The binder covers a patch of ribosome-binding factor A, from an unclassified Lentisphaerota bacterium, where a helix rich in charged side chains lies beside partly hydrophobic strands and their adjoining loops. Every structure and binding change described here is a computer prediction, not a measurement.

Target sequence: MPAPDRMVRVNEILKREIADLLEKEKLMDGEYLVSVTGVSTSPNLRNAFVGISVLGGNEQIERDILRSLYKRRKELQRIIAHDLKLKYTPVLHFKTDRNIEAGDKVLQILKGLENDETHDS

Starting binder, an 88-residue minibinder: NPLSKFYNDPEMARRAARFLVRNAAESGSPMSIRNAYRKMRKFAKKADRENLEAYIDALTELLRSSDPDVRYIASRLLEIAREELRRQ

Folding the sequences together gives this model.
Amino acid sequence: MPAPDRMVRVNEILKREIADLLEKEKLMDGEYLVSVTGVSTSPNLRNAFVGISVLGGNEQIERDILRSLYKRRKELQRIIAHDLKLKYTPVLHFKTDRNIEAGDKVLQILKGLENDETHDS
Amino acid sequence: NPLSKFYNDPEMARRAARFLVRNAAESGSPMSIRNAYRKMRKFAKKADRENLEAYIDALTELLRSSDPDVRYIASRLLEIAREELRRQ
Repeated sequence: MPAPDRMVRVNEILKREIADLLEKEKLMDGEYLVSVTGVSTSPNLRNAFVGISVLGGNEQIERDILRSLYKRRKELQRIIAHDLKLKYTPVLHFKTDRNIEAGDKVLQILKGLENDETHDS
Repeated sequence: NPLSKFYNDPEMARRAARFLVRNAAESGSPMSIRNAYRKMRKFAKKADRENLEAYIDALTELLRSSDPDVRYIASRLLEIAREELRRQ
């Protein structure tokens, strides 16, 4: 299987397995919503970058969710390596849309999309 | 004030409906789909009428999506919300 196809398959499985973990660990039971927005796996399958989106939360809630995912990182890595029978266990890196959005917001506003920024604060 | 905006803020209800549908449709995870159903039931039971109608409006709008997975998930959540509206 070519490396790009393996990356897509890894991304899909990681997205599913992380979503399942969030549900099992009751990380989705709070007064907020959490989703995995995307997974980007390196071509050598040694690193995977996982985007997390939180609706109805704040910086503290986002940090708590990331901390909980970090505590489970080795467990997730074990599950994924086993399910995909990978030679190397990918290292998972979690980030939220707030961190990405802050940096990317400037770039996305300039990229030619309508400036349909959400309402003020 | 301690009440979640998912139950009494129509704008948040519309955002939550879109969030639930997108998460379930894009993840492909059976648990993400089940979580979307569970969350919709919780929100629908606790929402005031205005908020429940906001959920229904947003889900109805998503039935026009070009993505068949979005349409499918939206239709399932809409059934849940409409069932709760009938109970009120």

The target's helix presents Lys15, Arg16, Ala19, Asp20, Glu23 and Lys24. Its strands contribute Leu33, Val34, Ser35, Ser53 and Leu55, and a loop carries the acidic Asp29 and Glu31. The binder meets this surface with its opening loop, its first two helices and the loop between them. Each design is made from, and compared with, the best sequence so far, called the parent sequence.

The predicted binding call for R15Q/R38H is a loss. At position 15, in the binder's first helix, glutamine packs against target Leu55 just as arginine does. In the second helix, however, Arg38 forms salt bridges with target Glu23 and Asp29, while the shorter, mostly uncharged histidine holds no lasting contact. Losing that charge pairing is the likelier cause, though contacts also shift along the binder's opening loop.

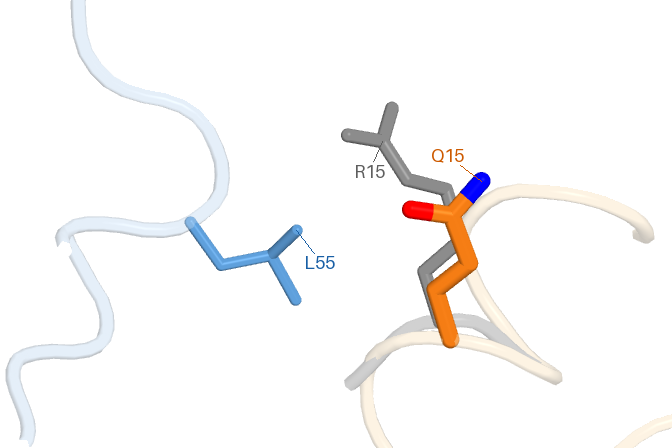
R15Q beside target Leu55, with the old side chain in gray, the new one in orange and target residues in blue. Each close-up shows one of several predicted models, with close polar atoms joined by dashes; only those that persist from model to model count as bonds in the text.

With F19G/R38I installed, the design is expected to be an inferior binder. Binder Phe19, in the first helix, spreads its ring across target Leu33, Val34, Ser35, Ser53 and Leu55. Glycine leaves that surface uncovered, and isoleucine cannot replace the charge of binder Arg38. The model cannot place this variant reliably, and either substitution could be responsible.

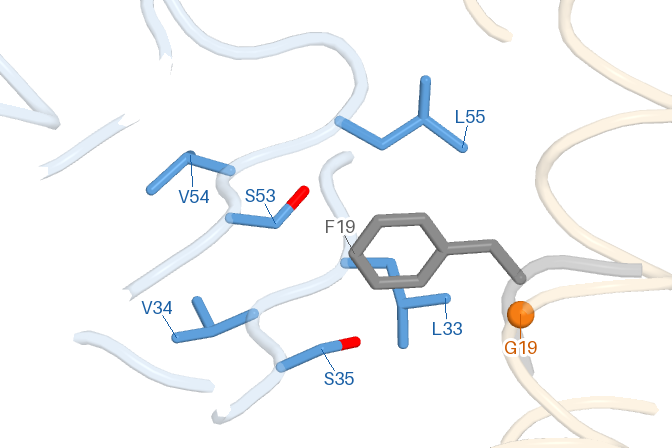
F19G and the target stretches Leu33 to Ser35 and Ser53 to Leu55.

The modelled effect of Y7L/F19K on binding is a large reduction. Leucine cannot make the hydrogen bond from binder Tyr7, in the opening loop, to target Glu31. Lysine at position 19 would bring a charge onto the target's leucines, where shedding its water is costly. These are inferences from the parent sequence's contacts, since no dependable arrangement emerges for the variant.

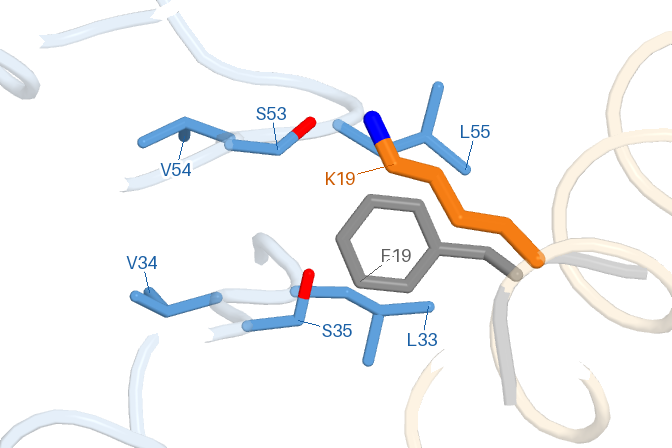
F19K laid onto the earlier design's pose, near target Leu33, Ser35 and Leu55.

For the F19H/S29L/S32E variant, predicted affinity falls sharply. Histidine keeps a ring at binder position 19, but a smaller, more polar one. Leucine removes the hydroxyl of binder Ser29, which hydrogen-bonds to target Asp20 from the loop between the helices. Glutamate replaces binder Ser32, which grazes target Ala19, adding negative charge near an already acidic stretch. All could contribute, and the docking is too uncertain to separate them.

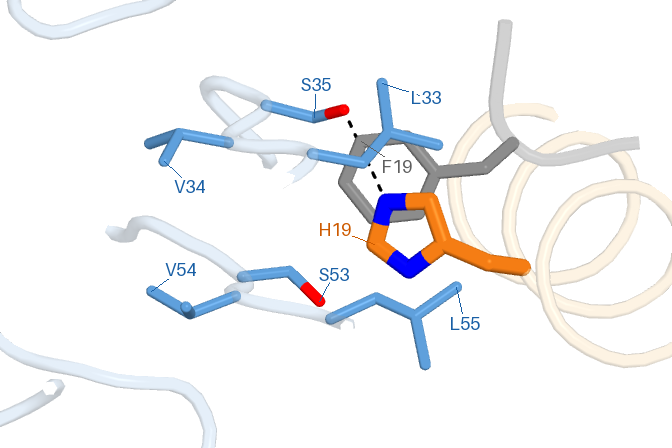
F19H facing target Leu33, Val34, Ser35 and Leu55.

The computed call for N23P/S29T is a large loss. Binder Asn23 rests against target Ser35 from within the first helix, where proline would remove a backbone hydrogen bond and tend to introduce a kink. Threonine at position 29 is a milder change that preserves the hydroxyl. Helix disruption is the more plausible explanation, although there is no trustworthy model of the complex to confirm it.

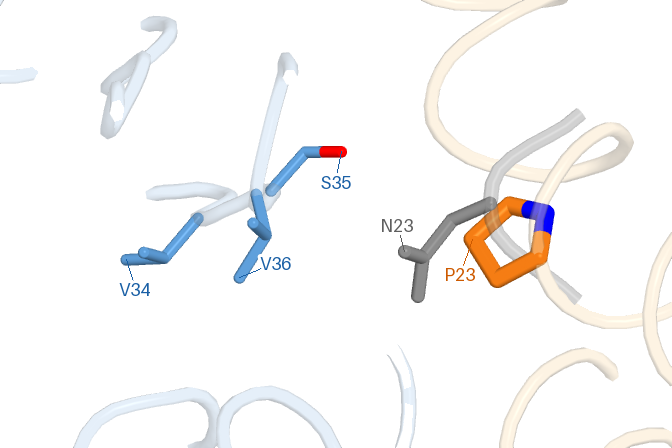
N23P beside target Val34, Ser35 and Val36.

With Y7H/N35E installed, the design is predicted to be a far inferior binder. Histidine has less reach than binder Tyr7 toward target Glu31. Binder Asn35, in the second helix, lies against target Glu23, so glutamate here would bring like charges together. Repulsion is a reasonable suspect, but the variant's position on the target is unresolved.

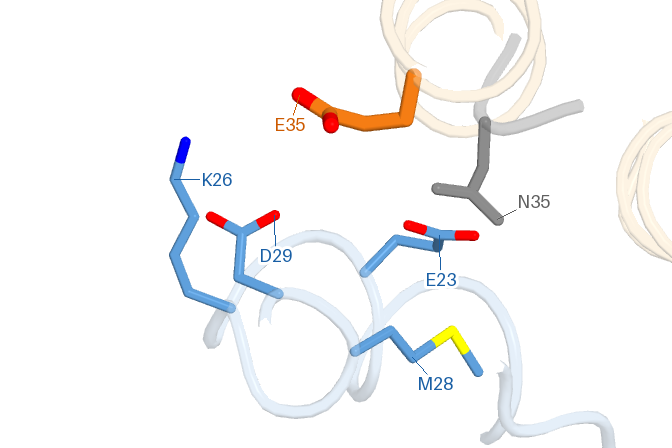
N35E with target Glu23, Lys26, Met28 and Asp29.

The expected effect of M12K/R15A is a reduction in binding. Binder Met12 and Arg15 both lean on target Leu55 from the first helix. Lysine puts a charge where methionine offers a nonpolar surface, and alanine removes most of arginine's long stalk. Poorer coverage of the leucine may be why the model finds no convincing fit.

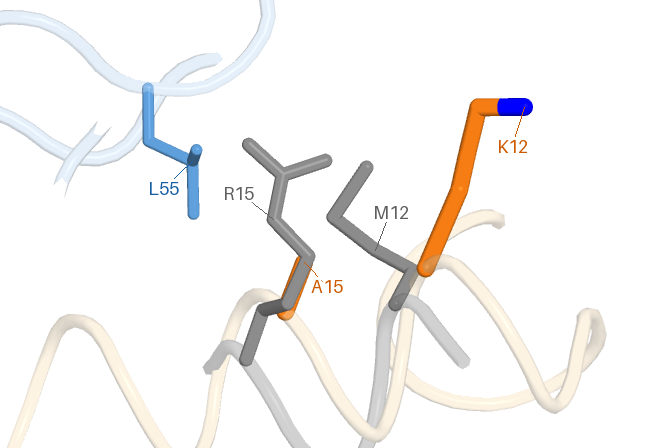
M12K and R15A next to target Leu55.

For the R38H/F43V variant, modelled affinity drops steeply. Histidine again gives up the charge that binder Arg38 offers target Glu23 and Asp29. Farther along the second helix, valine replaces Phe43, whose ring rests on target Leu33. The binding mode becomes uncertain. This design fares worse than R15Q/R38H, suggesting that the ring matters too, though neither design tests one substitution alone.

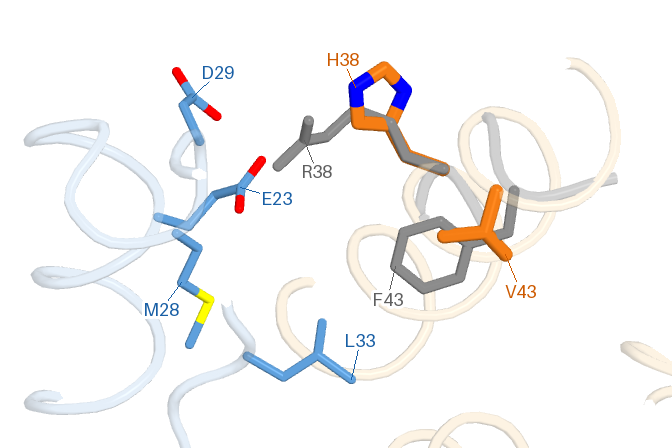
R38H and F43V laid onto the earlier design's pose, with target Glu23, Asp29 and Leu33.

The predicted call for N35I/K39T is a large loss. Binder Lys39 extends from the second helix to pack against target Met28 and Leu33 and hydrogen-bond to the Met28 backbone. Threonine is probably too short for this, while isoleucine at position 35 sets a nonpolar group beside target Glu23. Both are branched near the backbone, which helices tend to disfavor. No reliable complex is available to distinguish these explanations.

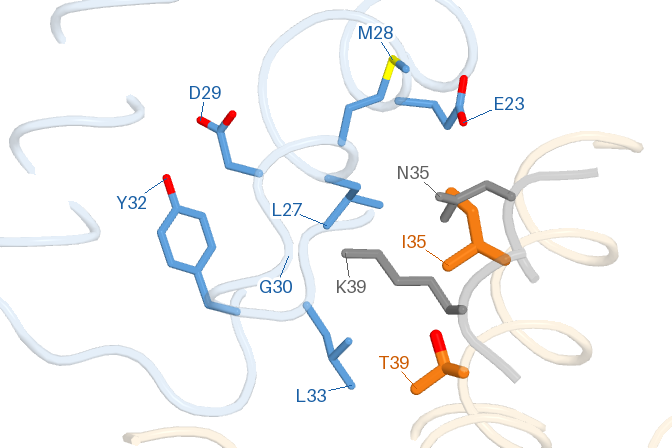
N35I and K39T near target Glu23, Met28 and Leu33.

With N35G/D67N installed, the design is predicted to be a superior binder. Gly35 only brushes target Glu23, and binder Lys39 now forms a salt bridge with that glutamate, giving up its hydrogen bond to target Met28. The bond from binder Tyr7 to target Glu31 also disappears. Removing the side chain at 35 may clear room for the lysine, something neither glutamate nor isoleucine would do. Binder position 67, in a loop, has no persistent target contact before or after, but an indirect contribution remains possible. Both substitutions enter the parent sequence.

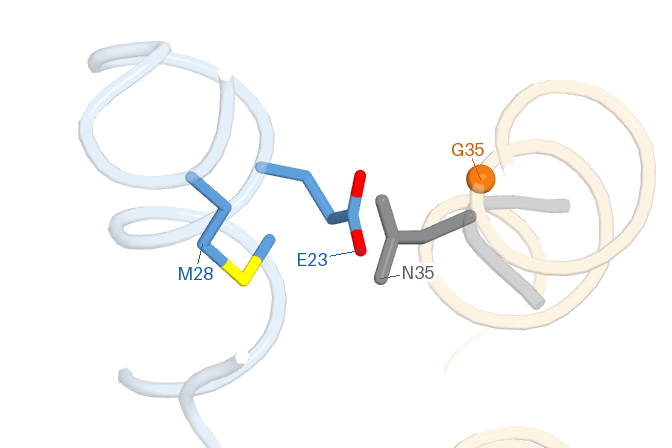
N35G beside target Glu23 and Met28.

The computed effect of N23D/S27I/K42R is an improvement in binding. In the binder's first helix, Ser27 only skims target Lys15, Arg16 and Ala19, whereas isoleucine packs against them. Lysine and arginine have hydrocarbon stalks, so even a charged surface can accommodate a nonpolar partner. In the second helix, Arg42 turns lysine's glancing contact with target Asp29 into hydrogen bonds to the backbone of Asp29 and Gly30. Binder Asp23 keeps the contact with target Ser35, and binder Tyr7 regains its bond to target Glu31. The substitutions share the credit and are all carried forward.

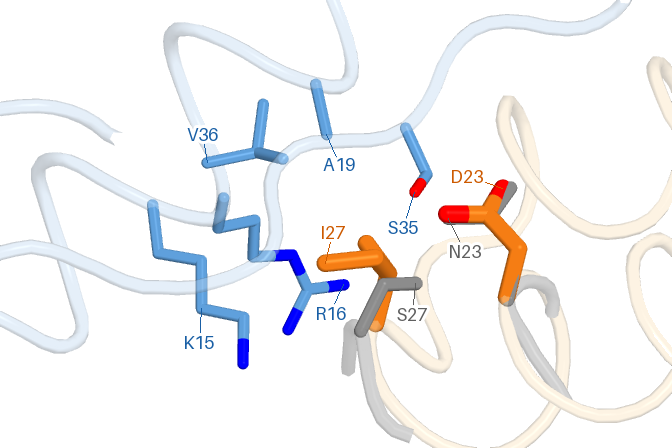
S27I and N23D, with the old binder laid onto the new pose, near target Lys15, Arg16, Ala19 and Ser35.

For the E26S/S29T variant, predicted affinity rises. Binder Ser26, in the first helix, trades glutamate's salt bridge with target Lys15 for a hydrogen bond. Binder Thr29 keeps serine's bond to target Asp20 and its contact with Arg16, and now packs against Asp20 as well. Binder Asp23 also gains a hydrogen bond to target Ser35. A closer fit may outweigh the lost charge pair. Threonine's success here also points toward proline as the trouble in N23P/S29T, although the background differs. This design becomes the parent sequence.

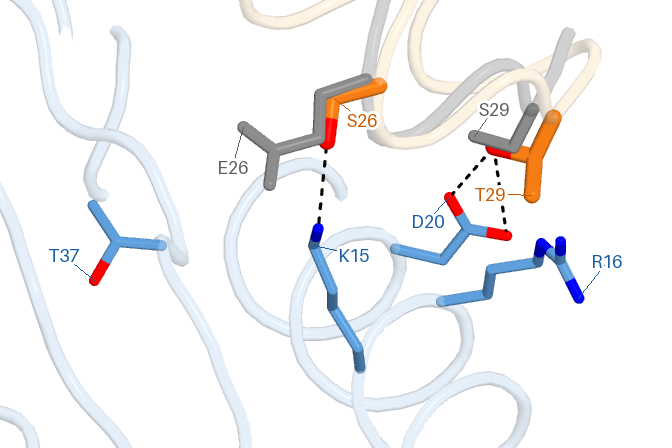
E26S and S29T with target Lys15, Arg16 and Asp20.

The modelled call for R15W/M31N/R42S is a large loss. Tryptophan may be too bulky where binder Arg15 meets target Leu55. Asparagine shortens binder Met31, which lies across target Asp20, Glu23 and Lys24 from the second helix, and serine is unlikely to reach the backbone held by binder Arg42. With the complex no longer well defined, the causes cannot be untangled.

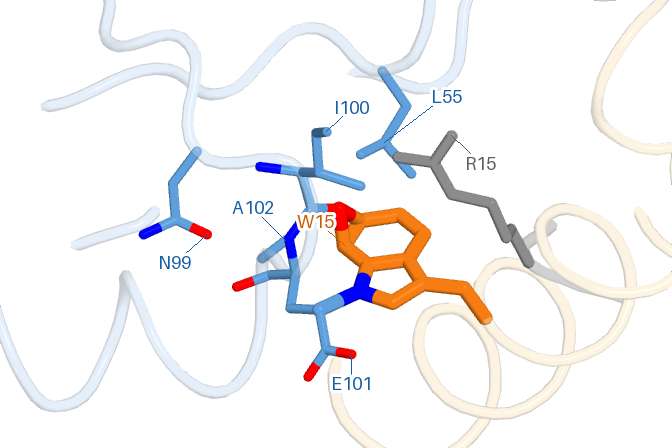
R15W near target Leu55 and the stretch from Asn99 to Ala102.

With M31R/E53R installed, the design is expected to be a roughly equivalent binder. Binder Arg31 covers target Asp20, Glu23 and Lys24 as methionine does, suggesting that its stalk provides similar packing. Position 53, in the binder's third helix, makes no sustained target contact with either side chain. The parent sequence is retained.

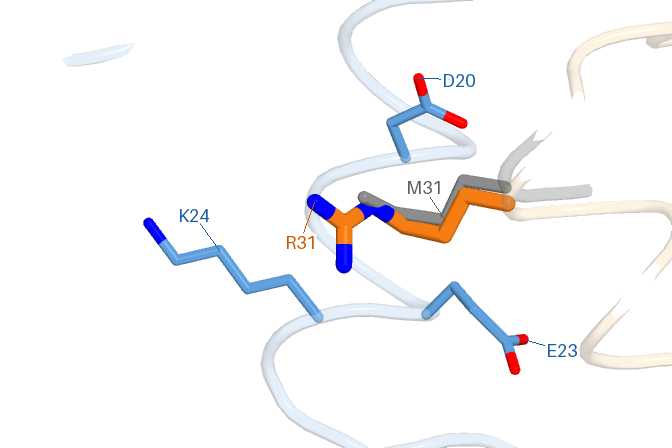
M31R against target Asp20, Glu23 and Lys24.

The predicted effect of S32M/E53R on binding is a reduction. Binder Ser32, in the second helix, makes only a passing contact with target Asp20, while methionine packs against Ala19 and Glu23. Binder Arg53 again stays uninvolved. Elsewhere, hydrogen bonds from binder Asp23 to target Ser35 and from the binder Ile27 backbone to target Arg16 disappear, and the opening loop shifts its contacts. The larger side chain may be nudging the binder out of place.

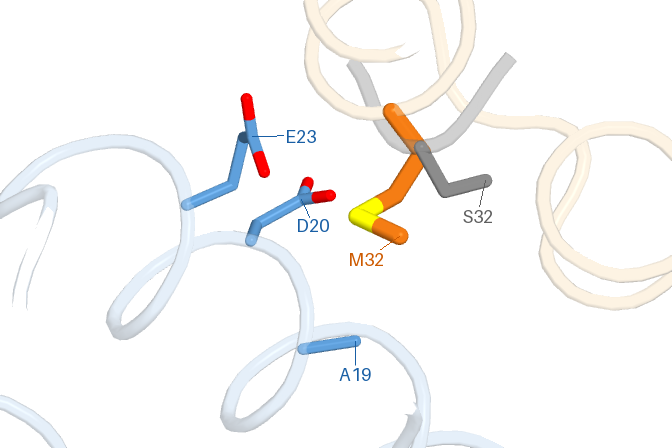
S32M beside target Ala19, Asp20 and Glu23.

For the M31R/S32M/E53R variant, computed affinity falls. Binder Arg31 now adds a salt bridge to target Asp20, and binder Met32 packs against target Glu23, yet these contacts do not rescue the design. Only S32M separates it from the neutral M31R/E53R, so the methionine accounts for the decline. Position 32 appears to have little room, which also fits the earlier design carrying S32E.

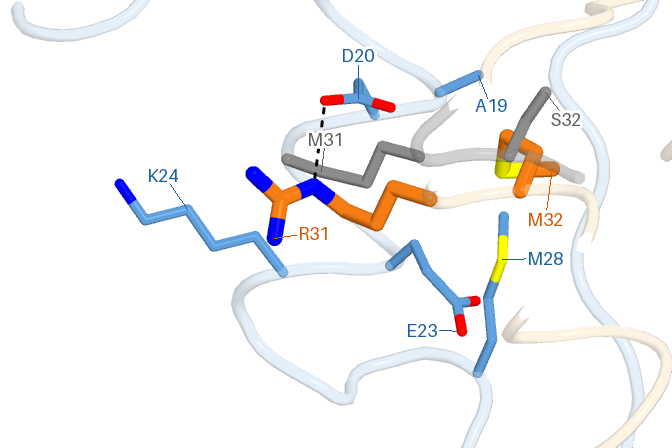
M31R and S32M with target Ala19, Asp20, Glu23 and Lys24.

The predicted binding call for M31I/Y37E is a gain. Binder Ile31 packs against the same target residues as methionine, Asp20, Glu23 and Lys24, while position 37 in the binder's second helix has no regular target contact as tyrosine or glutamate. The contacts do not explain the gain. A less flexible side chain at 31 might help, but its share is unknown. Both substitutions are kept.

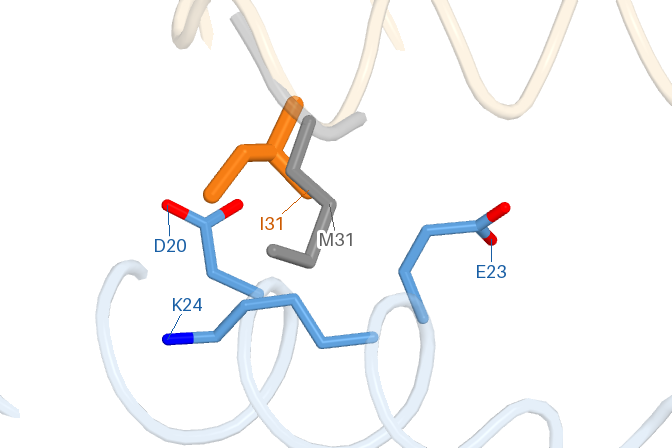
M31I against target Asp20, Glu23 and Lys24.

This last design is the best overall, with a confidently modelled interface and far better predicted binding than the starting binder. It carries N23D, E26S, S27I, S29T, M31I, N35G, Y37E, K42R and D67N.

Final binder: NPLSKFYNDPEMARRAARFLVRDAASIGTPISIRGAERKMRRFAKKADRENLEAYIDALTELLRSSNPDVRYIASRLLEIAREELRRQ

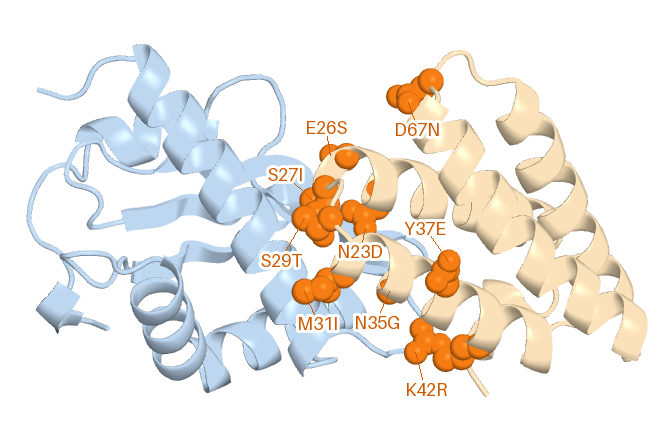
The final complex, with the target in pale blue, the binder in pale orange and the side chains that differ from the start as orange spheres.

On the target's strands, the predictions favor broad nonpolar coverage. Binder Phe19 spans target Leu33 to Leu55, supported by binder Phe6, Met12, Arg15, Leu20 and Phe43, while binder Asp23 hydrogen-bonds to target Ser35. Along the target's helix, they favor branched nonpolar side chains at binder positions 27 and 31, with small hydroxyl-bearing residues at 26 and 29 to engage target Lys15 and Asp20. Toward the target's acidic Glu23, Asp29 and Glu31 and the nearby loop backbone, they favor long, positive side chains: binder Arg38, Lys39, Arg42 and Lys46.

The predictions also favor keeping binder positions 32 and 35 small, and argue against small or polar replacements for Phe19, removing the charge at 38, or placing proline within the first helix. Because the substitutions come in groups, most of these preferences are inferences, with the cost of methionine at binder position 32 the most directly supported.